# Fitting a minibinder to a DUF3221 protein

How does a small protein take hold of a surface that mixes greasy side chains, charges and exposed backbone? Hydrocarbon favors burial, charges favor water, and backbone groups need hydrogen-bond partners at the proper angle. That was the problem posed by our target, a DUF3221 domain-containing protein from Bacillaceae.

Here is the target: MFMLTGCSFSQGEAIESIKGEIEKVDAEDHSVLVGCSDDMHLKKEDKDNLIQYLCTVNVSEETSVINEKTGERLSFSNLNVGQLVKVMLTRPQEVNKNQETRVMTAKEIIAY

And here is the starting binder, 92 residues long: MEILKQKLEKDEGSLSPYPYSIFVRVPRDFSAEDAKKLYFYLKRKSKFGARPRIFLNGPLPDGKTDILIKFKTKEEAEELFDVIKEFFKKLN

The predicted pose of the binder on its target:
């Protein structure tokens, strides 16, 4: 069995997805705010259960929204506050404490 | 402080254990350290023993920051609305 144990932990690595709960739905902007602190590679002193960071997830007409359990295609209007989602990004990007890195467009949203 | 809104009704279909909220937009950066100060201020002022969740979205391109403060109960959100208002007035 061969394992890759030398993977980089640098703060700059692009990620391809985030996973978190929807905290706000913005129908006018066609976007959702998703908690993404768990996908950020925060330093130990910055890890804090009291304060959470939000990612702005833009949902385009091309975004696929899928019910994980059934495989059913859903729409933006089926996304609700409190719902756990995995968001596949249209492009890999770094996600960190800089707000500019916390704005993204969804290629696919999997609702659990 | 540019925007202060409260939401005292649970969204239809919501599974959130923190359905009530206060949204704030401030015309400045608001760091995690600032948010931690806000958290402990609210905890100290709350007669209901609130332990809110604070979410940061900013600084946005215009330099402003949105802060979403979520509560378990309507009473917590109602009691702390003016407290949050005063906190941000002193910040400016």
């Amino acid at each position: 069995m061969f394992m890759l144990t030398g993977c980089s932990f640098s703060q700059g690595e692009a990620i391809e997805s985030i996973k978190g709960e929807i905290e706000k739905v913005d129908a006018e902007d066609h976007s959702v705010l998703v908690g993404c602190s768990d996908d950020m590679h925060l330093k130990k002193e910055d890890k804090d259960n009291l304060i959470q960071y939000l990612c702005t997830v833009n949902v385009s007409e091309e975004t696929s929204v899928i019910n994980e359990k059934t495989g059913e295609r859903l729409s933006f209007s089926n996304l609700n506050v409190g719902q756990l989602v995995k968001v596949m990004l249209t492009r890999p990007q770094e996600v960190n404490k800089n707000q500019e890195t916390r704005v993204m467009t969804a290629k696919e949203i999997i609702a659990y | 402080m540019e925007i202060l809104k409260q939401k005292l009704e649970k969204d239809e279909g919501s599974l959130s254990p923190y359905p009530y909220s206060i949204f704030v937009r401030v015309p400045r950066d608001f760091s995690a350290e600032d948010a931690k100060k806000l958290y402990f201020y609210l905890k100290r002022k709350s007669k209901f023993g609130a332990r809110p969740r604070i979410f940061l979205n900013g600084p946005l391109p215009d330099g402003k920051t949105d802060i979403l403060i979520k509560f378990k109960t309507k009473e917590e959100a109602e009691e702390l609305f003016d407290v949050i208002k005063e906190f941000f007035k002193k910040l400016n």

None of these binders was made or tested, so every structure and binding effect I describe was computed.

At the start, the binder's third strand lay along a target strand, with Ile54 and Leu56 pairing with the backbone around target Gln52 and Leu54. The binder's first helix covered target Leu50 and Ile51, its loops reached target Val81 and Gln99, and its fourth strand met target Glu23. In each round, a script chose mutations and applied them to the best design so far, which I'll call the template.

## Round 1: D11I and G13L

Predicted affinity following D11I and G13L turned out lower, so the starting design stayed. In this binder loop, Asp11 had grazed target Val81 and Gly13 had grazed target Asn80. Neither hydrophobic replacement found a lasting partner, and binder Ser14 lost its hydrogen bond to the Val81 backbone.

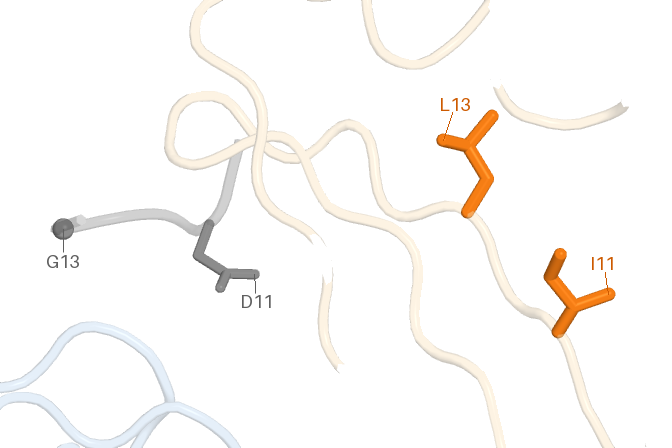
G13L and D11I, with the old binder laid onto the new pose, old side chains gray, new ones orange, and no target residue (otherwise blue) near enough to draw. Only one of the repeated predictions is pictured each time, with dashes for its possible hydrogen bonds; the description keeps to bonds found in a majority of the models.

## Round 2: A32V

The way I saw it, A32V was a predicted gain for binding, and it entered the template. Ala32, in the binder's first helix, had only just reached target Ile51 and Tyr53, whereas valine nestled against both. Its extra methyl groups probably filled a gap over this hydrophobic patch. Elsewhere, binder Asp11 settled against target Val81.

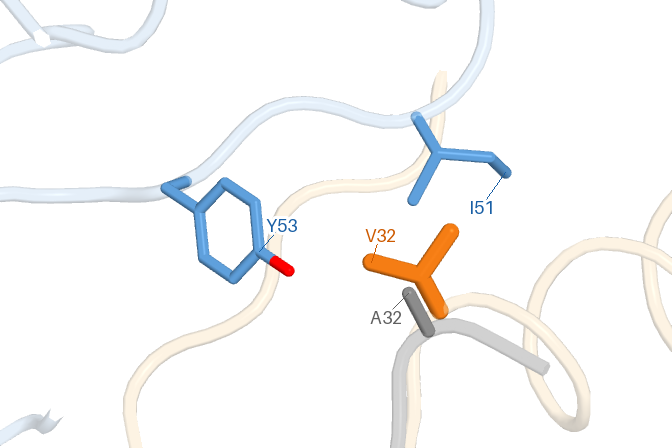
A32V beside target Ile51 and Tyr53.

## Round 3: S14R, F23L and N57K

With S14R, F23L and N57K, modelled binding came out far weaker than for the template. The loop arginine lost serine's contact with target Val81, and the second-strand leucine lost a faint one with target Lys24. On the third strand, Asn57 had touched target Leu54 and hydrogen-bonded to Gln99; lysine instead met target Leu33, with a backbone hydrogen bond to Arg102. Binder Gly58 also let go of Gln99. I couldn't single out a culprit.

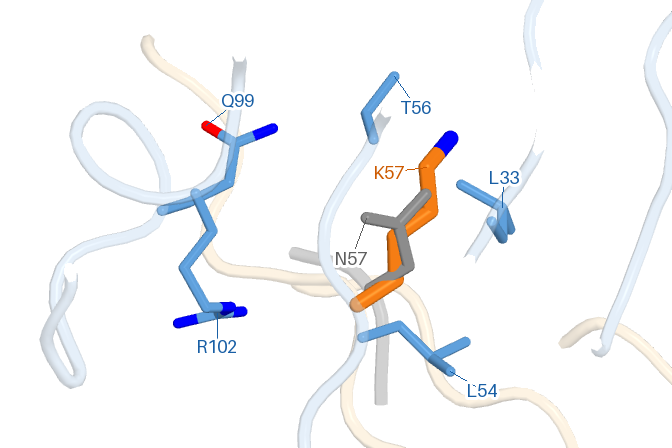
N57K among target Leu33, Leu54, Thr56, Gln99 and Arg102.

## Round 4: S14A and F55H

Computed affinity after S14A and F55H turned out much lower, and both were dropped. Binder Ala14 lost touch with target Val81. On the third strand, histidine still lay against target Glu23, Gln52 and Leu54, as phenylalanine had. A smaller, more polar ring may have covered them less well, though the loop change could have shared the blame.

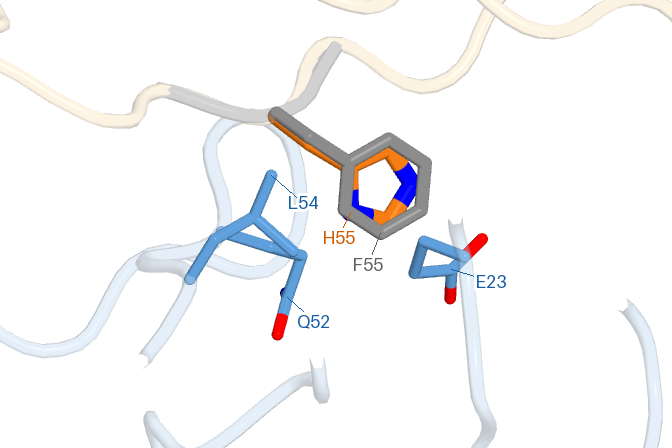
F55H with target Glu23, Gln52 and Leu54.

## Round 5: A35F, G58D and L68F

I read A35F, G58D and L68F as a heavy loss for predicted binding. In the template, helix residue Ala35 sat against target Ile51, loop residue Gly58 bonded through its backbone to target Gln99, and strand residue Leu68 touched target Glu23. Every replacement was bulkier, so crowding was plausible, but the mutant could not be placed reliably enough to tell.

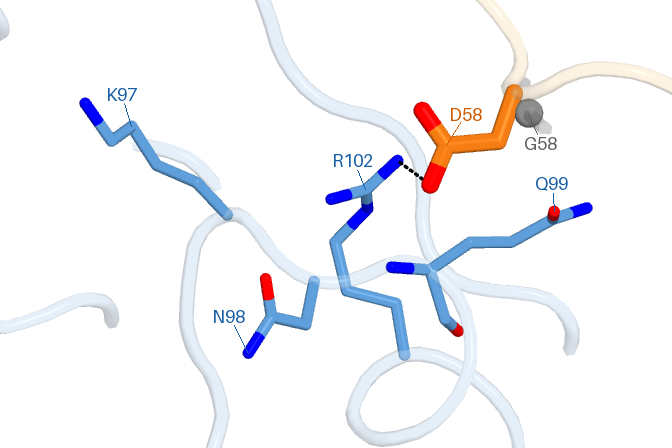
G58D near target Lys97, Asn98, Gln99 and Arg102.

## Round 6: F55V

With F55V alone, predicted binding fell far below the template's. No trustworthy arrangement of the complex emerged, so there were no new contacts to inspect. My inference was that a short, branched valine could not span target Glu23, Gln52 and Leu54 as the broad phenyl ring had, however hydrophobic it was.

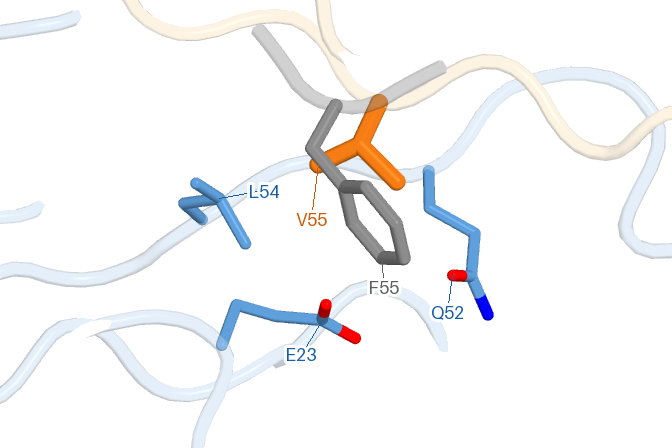
F55V alongside target Glu23, Gln52 and Leu54.

## Round 7: L15P

Modelled affinity following L15P turned out lower, and leucine stayed. Binder Leu15, in a loop, had formed a backbone hydrogen bond with target Val81 and leaned on Gly82 and Gln83. Proline retained only the Gly82 contact. It has no amide hydrogen to donate and it restricts the backbone, either of which could explain the missing bond. Binder Lys70 also lost its hydrogen bond to the backbone of target Glu23.

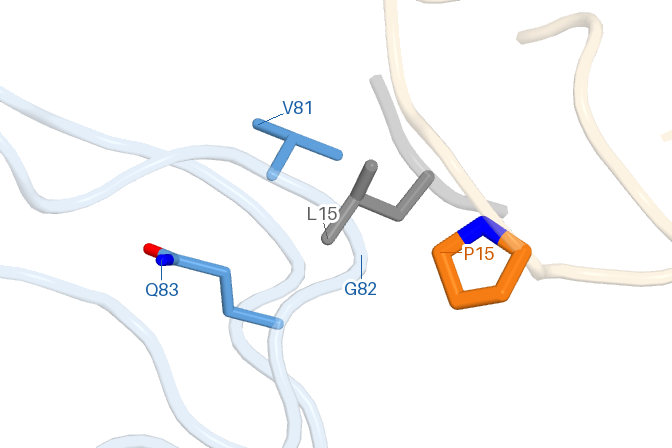
L15P beside target Val81, Gly82 and Gln83.

## Round 8: G13N, F40Y and D62N

To my eye, G13N, F40Y and D62N were a gain for computed binding, and all were carried forward. Binder Asn13 skimmed target Asn80 and Val81 just as glycine had. Helix position 40 and loop position 62 had no stable hold on the target, either in the template or after mutation. The contacts didn't explain this improvement.

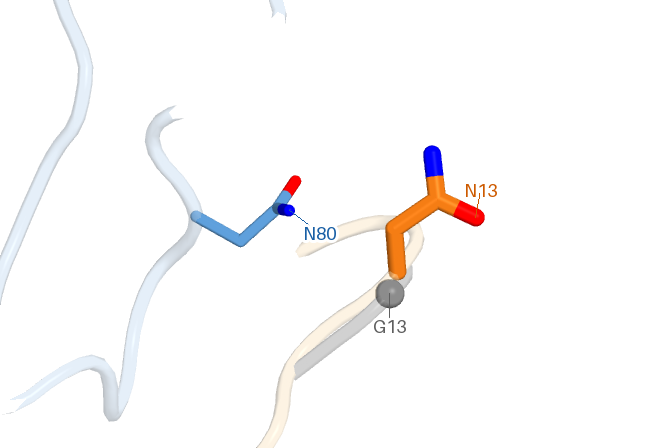
G13N near target Asn80.

## Round 9: Y40F, R53Y and F55K

With Y40F, R53Y and F55K, expected binding came out much weaker than for the template. The restored Phe40 rested on target Leu50, while binder strand position 53 remained at the fringe. Binder Lys55 kept phenylalanine's partners and even added a salt bridge to target Glu23. An exposed charge pair may have been poor payment for a ring's buried surface, although F55K wasn't isolated.

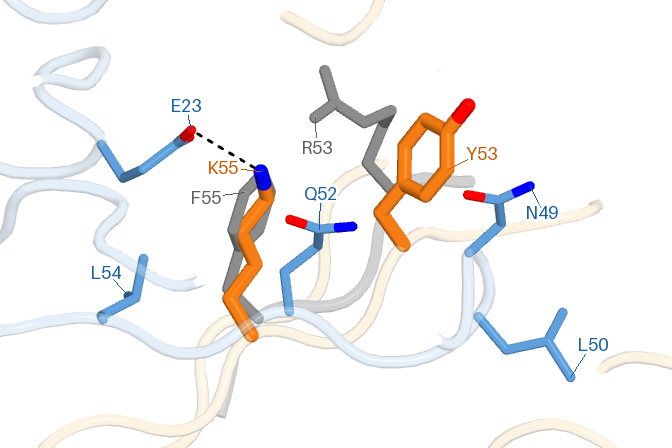
F55K and R53Y with target Glu23, Asn49, Leu50, Gln52 and Leu54.

## Round 10: K36N and F55L

Predicted affinity after K36N and F55L turned out far lower, and neither was kept. Binder helix position 36 only brushed the target before and after. Leu55 still met target Glu23, Gln52 and Leu54, but binder Leu15 came away from target Val81, Gly82 and Gln83. Perhaps leucine supported the overall fit less well than a flat ring had.

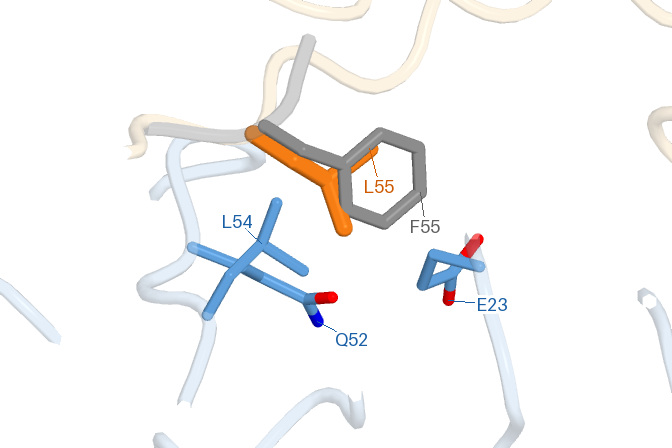
F55L beside target Glu23, Gln52 and Leu54.

## Round 11: D11E, N57M and L60G

As I saw it, D11E, N57M and L60G were a non-event for predicted binding, so the template stood. Binder Glu11 kept aspartate's contact with target Val81. Met57 stayed on target Leu33, gave up Leu54 and the hydrogen bond to Gln99, and gained a backbone bond to Arg102. Binder Gly60 scarcely reached Gln99, where leucine had rested. Meanwhile, binder Pro59 picked up Gln99, and Leu56 engaged target Tyr53 and Arg102, possibly balancing the losses.

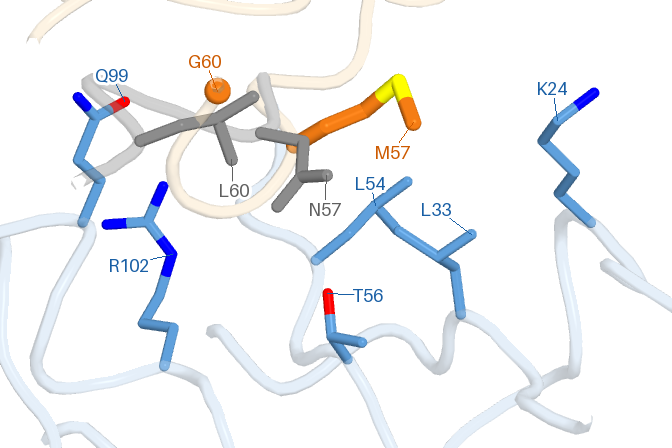
N57M and L60G among target Leu33, Leu54, Gln99 and Arg102.

## Round 12: D11M, L56F and N57M

With D11M, L56F and N57M, computed binding came out far weaker than for the template. Binder Met11 still touched target Val81, while Met57 lacked asparagine's hydrogen bond to target Gln99. Phe56 preserved the strand pairing but moved from target Ile51 to Tyr53, and binder Val32 lost Ile51 too. Since N57M had just been tolerated in other company, I suspected the bulky ring at 56.

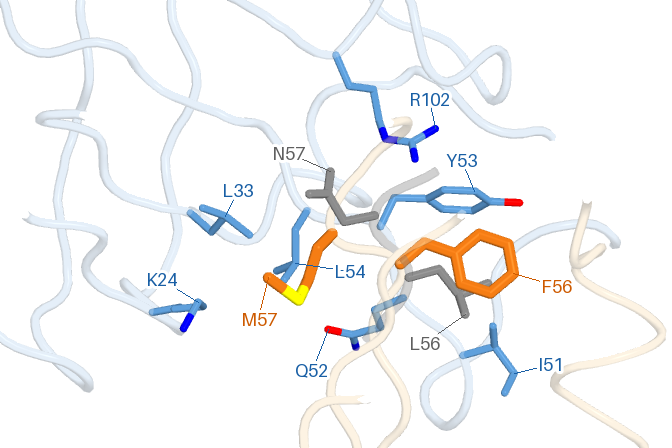
L56F and N57M with target Leu33, Ile51, Gln52, Tyr53 and Leu54.

## Round 13: I54L, L56V and N57E

Modelled affinity following I54L, L56V and N57E turned out much lower, and the set was discarded. Binder positions 54 and 56 both lost their packing against target Ile51, and 54 also lost its backbone bond with target Leu50. Glu57 exchanged the hydrogen bond to target Gln99 for a backbone bond to Arg102. Leucine and valine were conservative swaps, which hinted that Ile51 demanded a particular shape.

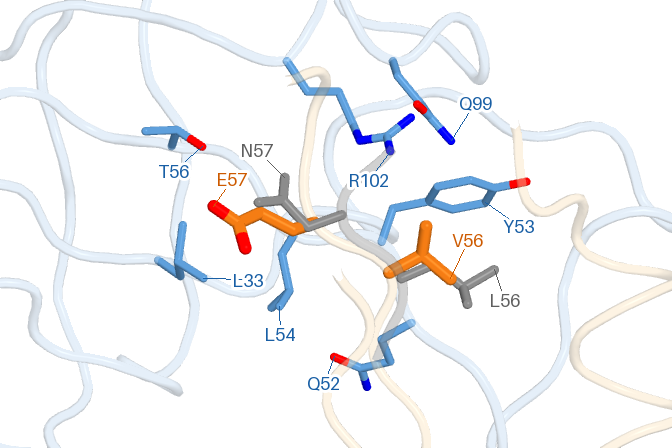
L56V and N57E among target Leu33, Gln52, Leu54, Gln99 and Arg102.

## Round 14: G58D

I took G58D, now on its own, as a large loss for predicted binding. Binder Gly58, just past the third strand, had made backbone hydrogen bonds to target Gln99 and Arg102. Aspartate hardly touched either, despite the arginine's opposite charge, and binder Ile54 lost its backbone bond with target Leu50. Glycine's small size or backbone freedom probably allowed the close approach.

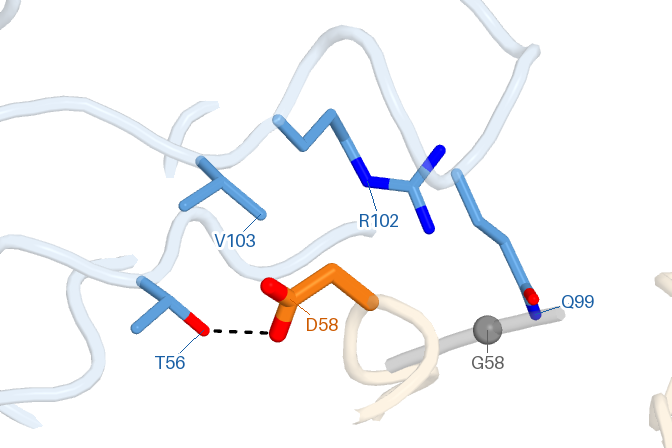
G58D near target Thr56, Gln99, Arg102 and Val103.

## Round 15: E12Y, V32Y and L56I

With E12Y, V32Y and L56I, expected binding dropped far below the template's. Binder Tyr12 lost glutamate's glancing loop contact with target Asn80. Tyr32 kept target Ile51 and Tyr53 and also reached Asp46, hydrogen-bonding to its backbone. Binder Ile56 held the strand pairing but lost Ile51, and that may have outweighed anything the helix gained.

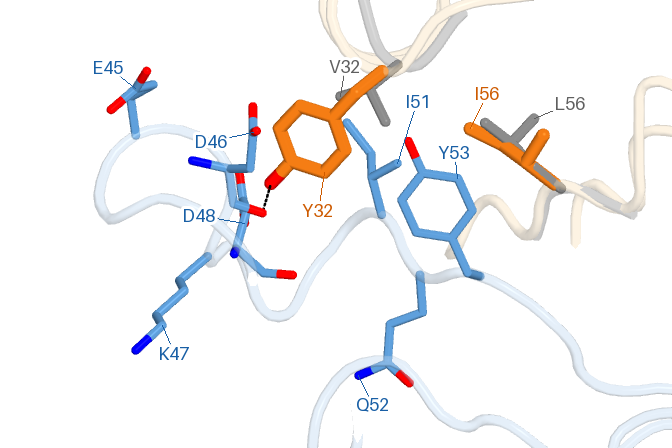
L56I and V32Y with target Asp46, Ile51, Gln52 and Tyr53.

## Round 16: V32P, F55K and L56R

Computed affinity after V32P, F55K and L56R turned out far lower, with no dependable placement of the binder. The old side chains had covered the target strand from Ile51 to Leu54. Proline tends to disrupt helices and charges are costly to bury, so any of these mutations could have contributed.

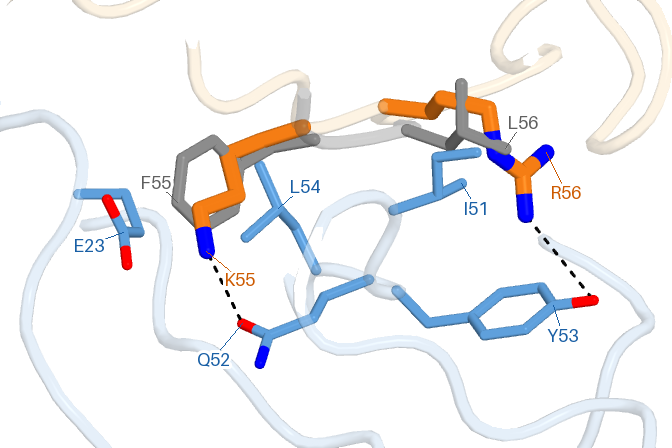
L56R and F55K beside target Glu23, Ile51, Gln52, Tyr53 and Leu54.

## Round 17: I54K

By my reading, I54K was a loss for modelled binding, and isoleucine stayed. Binder Ile54 had touched target Ile51 and paired with the backbone of Leu50 and Gln52. Lysine instead formed salt bridges with target Glu21 and Glu23, and the binder shifted, its Phe55 leaving its usual seat for target Ile51. The new charge apparently drew the strand into a less favorable alignment.

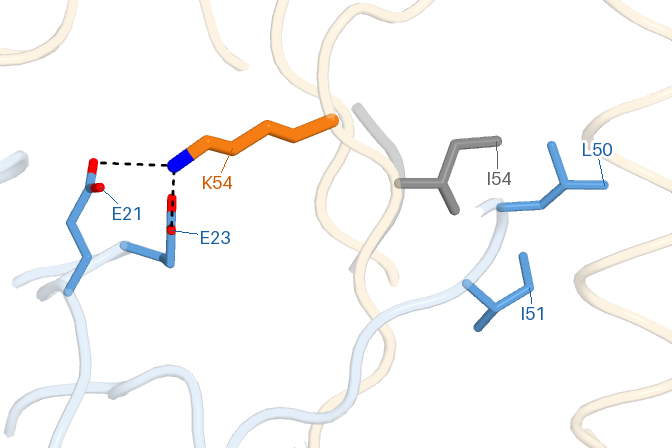
I54K with target Glu21, Glu23, Leu50 and Ile51.

## Round 18: R51S and K64E

With R51S and K64E, predicted binding came out stronger than for the template, and both were kept. Neither binder loop position held on to the target, before or after. Elsewhere, binder Arg53 settled on target Leu50 and binder Leu56 on target Tyr53, while binder Asn57 left target Leu33. The benefit was presumably indirect, perhaps through loop shape or reduced positive charge.

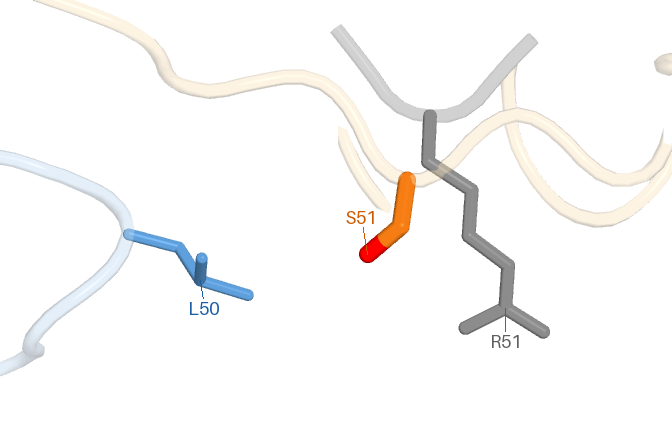
R51S near target Leu50.

## The combination: G13N, A32V, F40Y, R51S, D62N and K64E

That template was the best design overall. It was predicted to bind far better than the start, and its interface was modelled with confidence.

Here is its sequence: MEILKQKLEKDENSLSPYPYSIFVRVPRDFSVEDAKKLYYYLKRKSKFGASPRIFLNGPLPNGETDILIKFKTKEEAEELFDVIKEFFKKLN

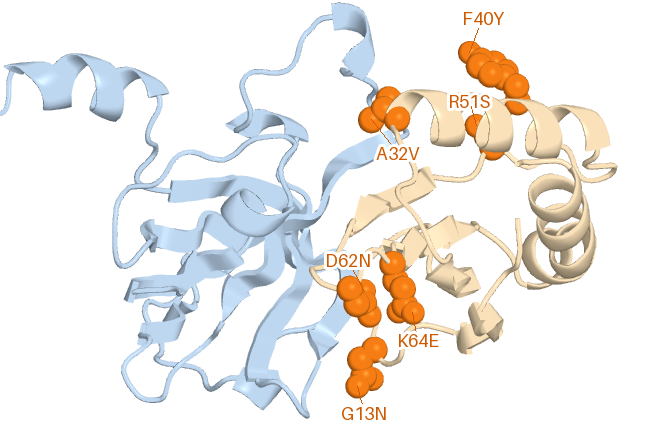
The whole final complex, with the target pale blue, the binder pale orange, and side chains that differ from the start as orange spheres.

So what did this target want? The predictions favored a binder strand whose positions 54 and 56 paired with the backbone of target Leu50, Gln52 and Leu54. On that strand they preferred isoleucine at 54, phenylalanine at 55 to span target Glu23, Gln52 and Leu54, and leucine at 56 to cover target Ile51 and Tyr53. Every design that replaced Phe55 or Leu56 fared far worse, though Leu56 was never changed alone.

Around this core, they favored valine over alanine at 32, glycine at 58 for approaching target Gln99 and Arg102, and leucine at 15, its backbone bonded to target Val81. Binder Ala35 and Tyr39 also covered target Ile51 and Leu50, respectively, and binder Lys70 formed a salt bridge with target Glu23, but none was probed separately. Positions 11, 57 and 60 tolerated change in one combination, and some gains came from groups of polar substitutions with little or no target contact.

The predictions argued against proline at 15, lysine at 54, aspartate at 58, and even similar hydrophobic substitutes along the central strand. Above all, they favored keeping the backbone pairing and close hydrophobic fit over trading either for a new salt bridge.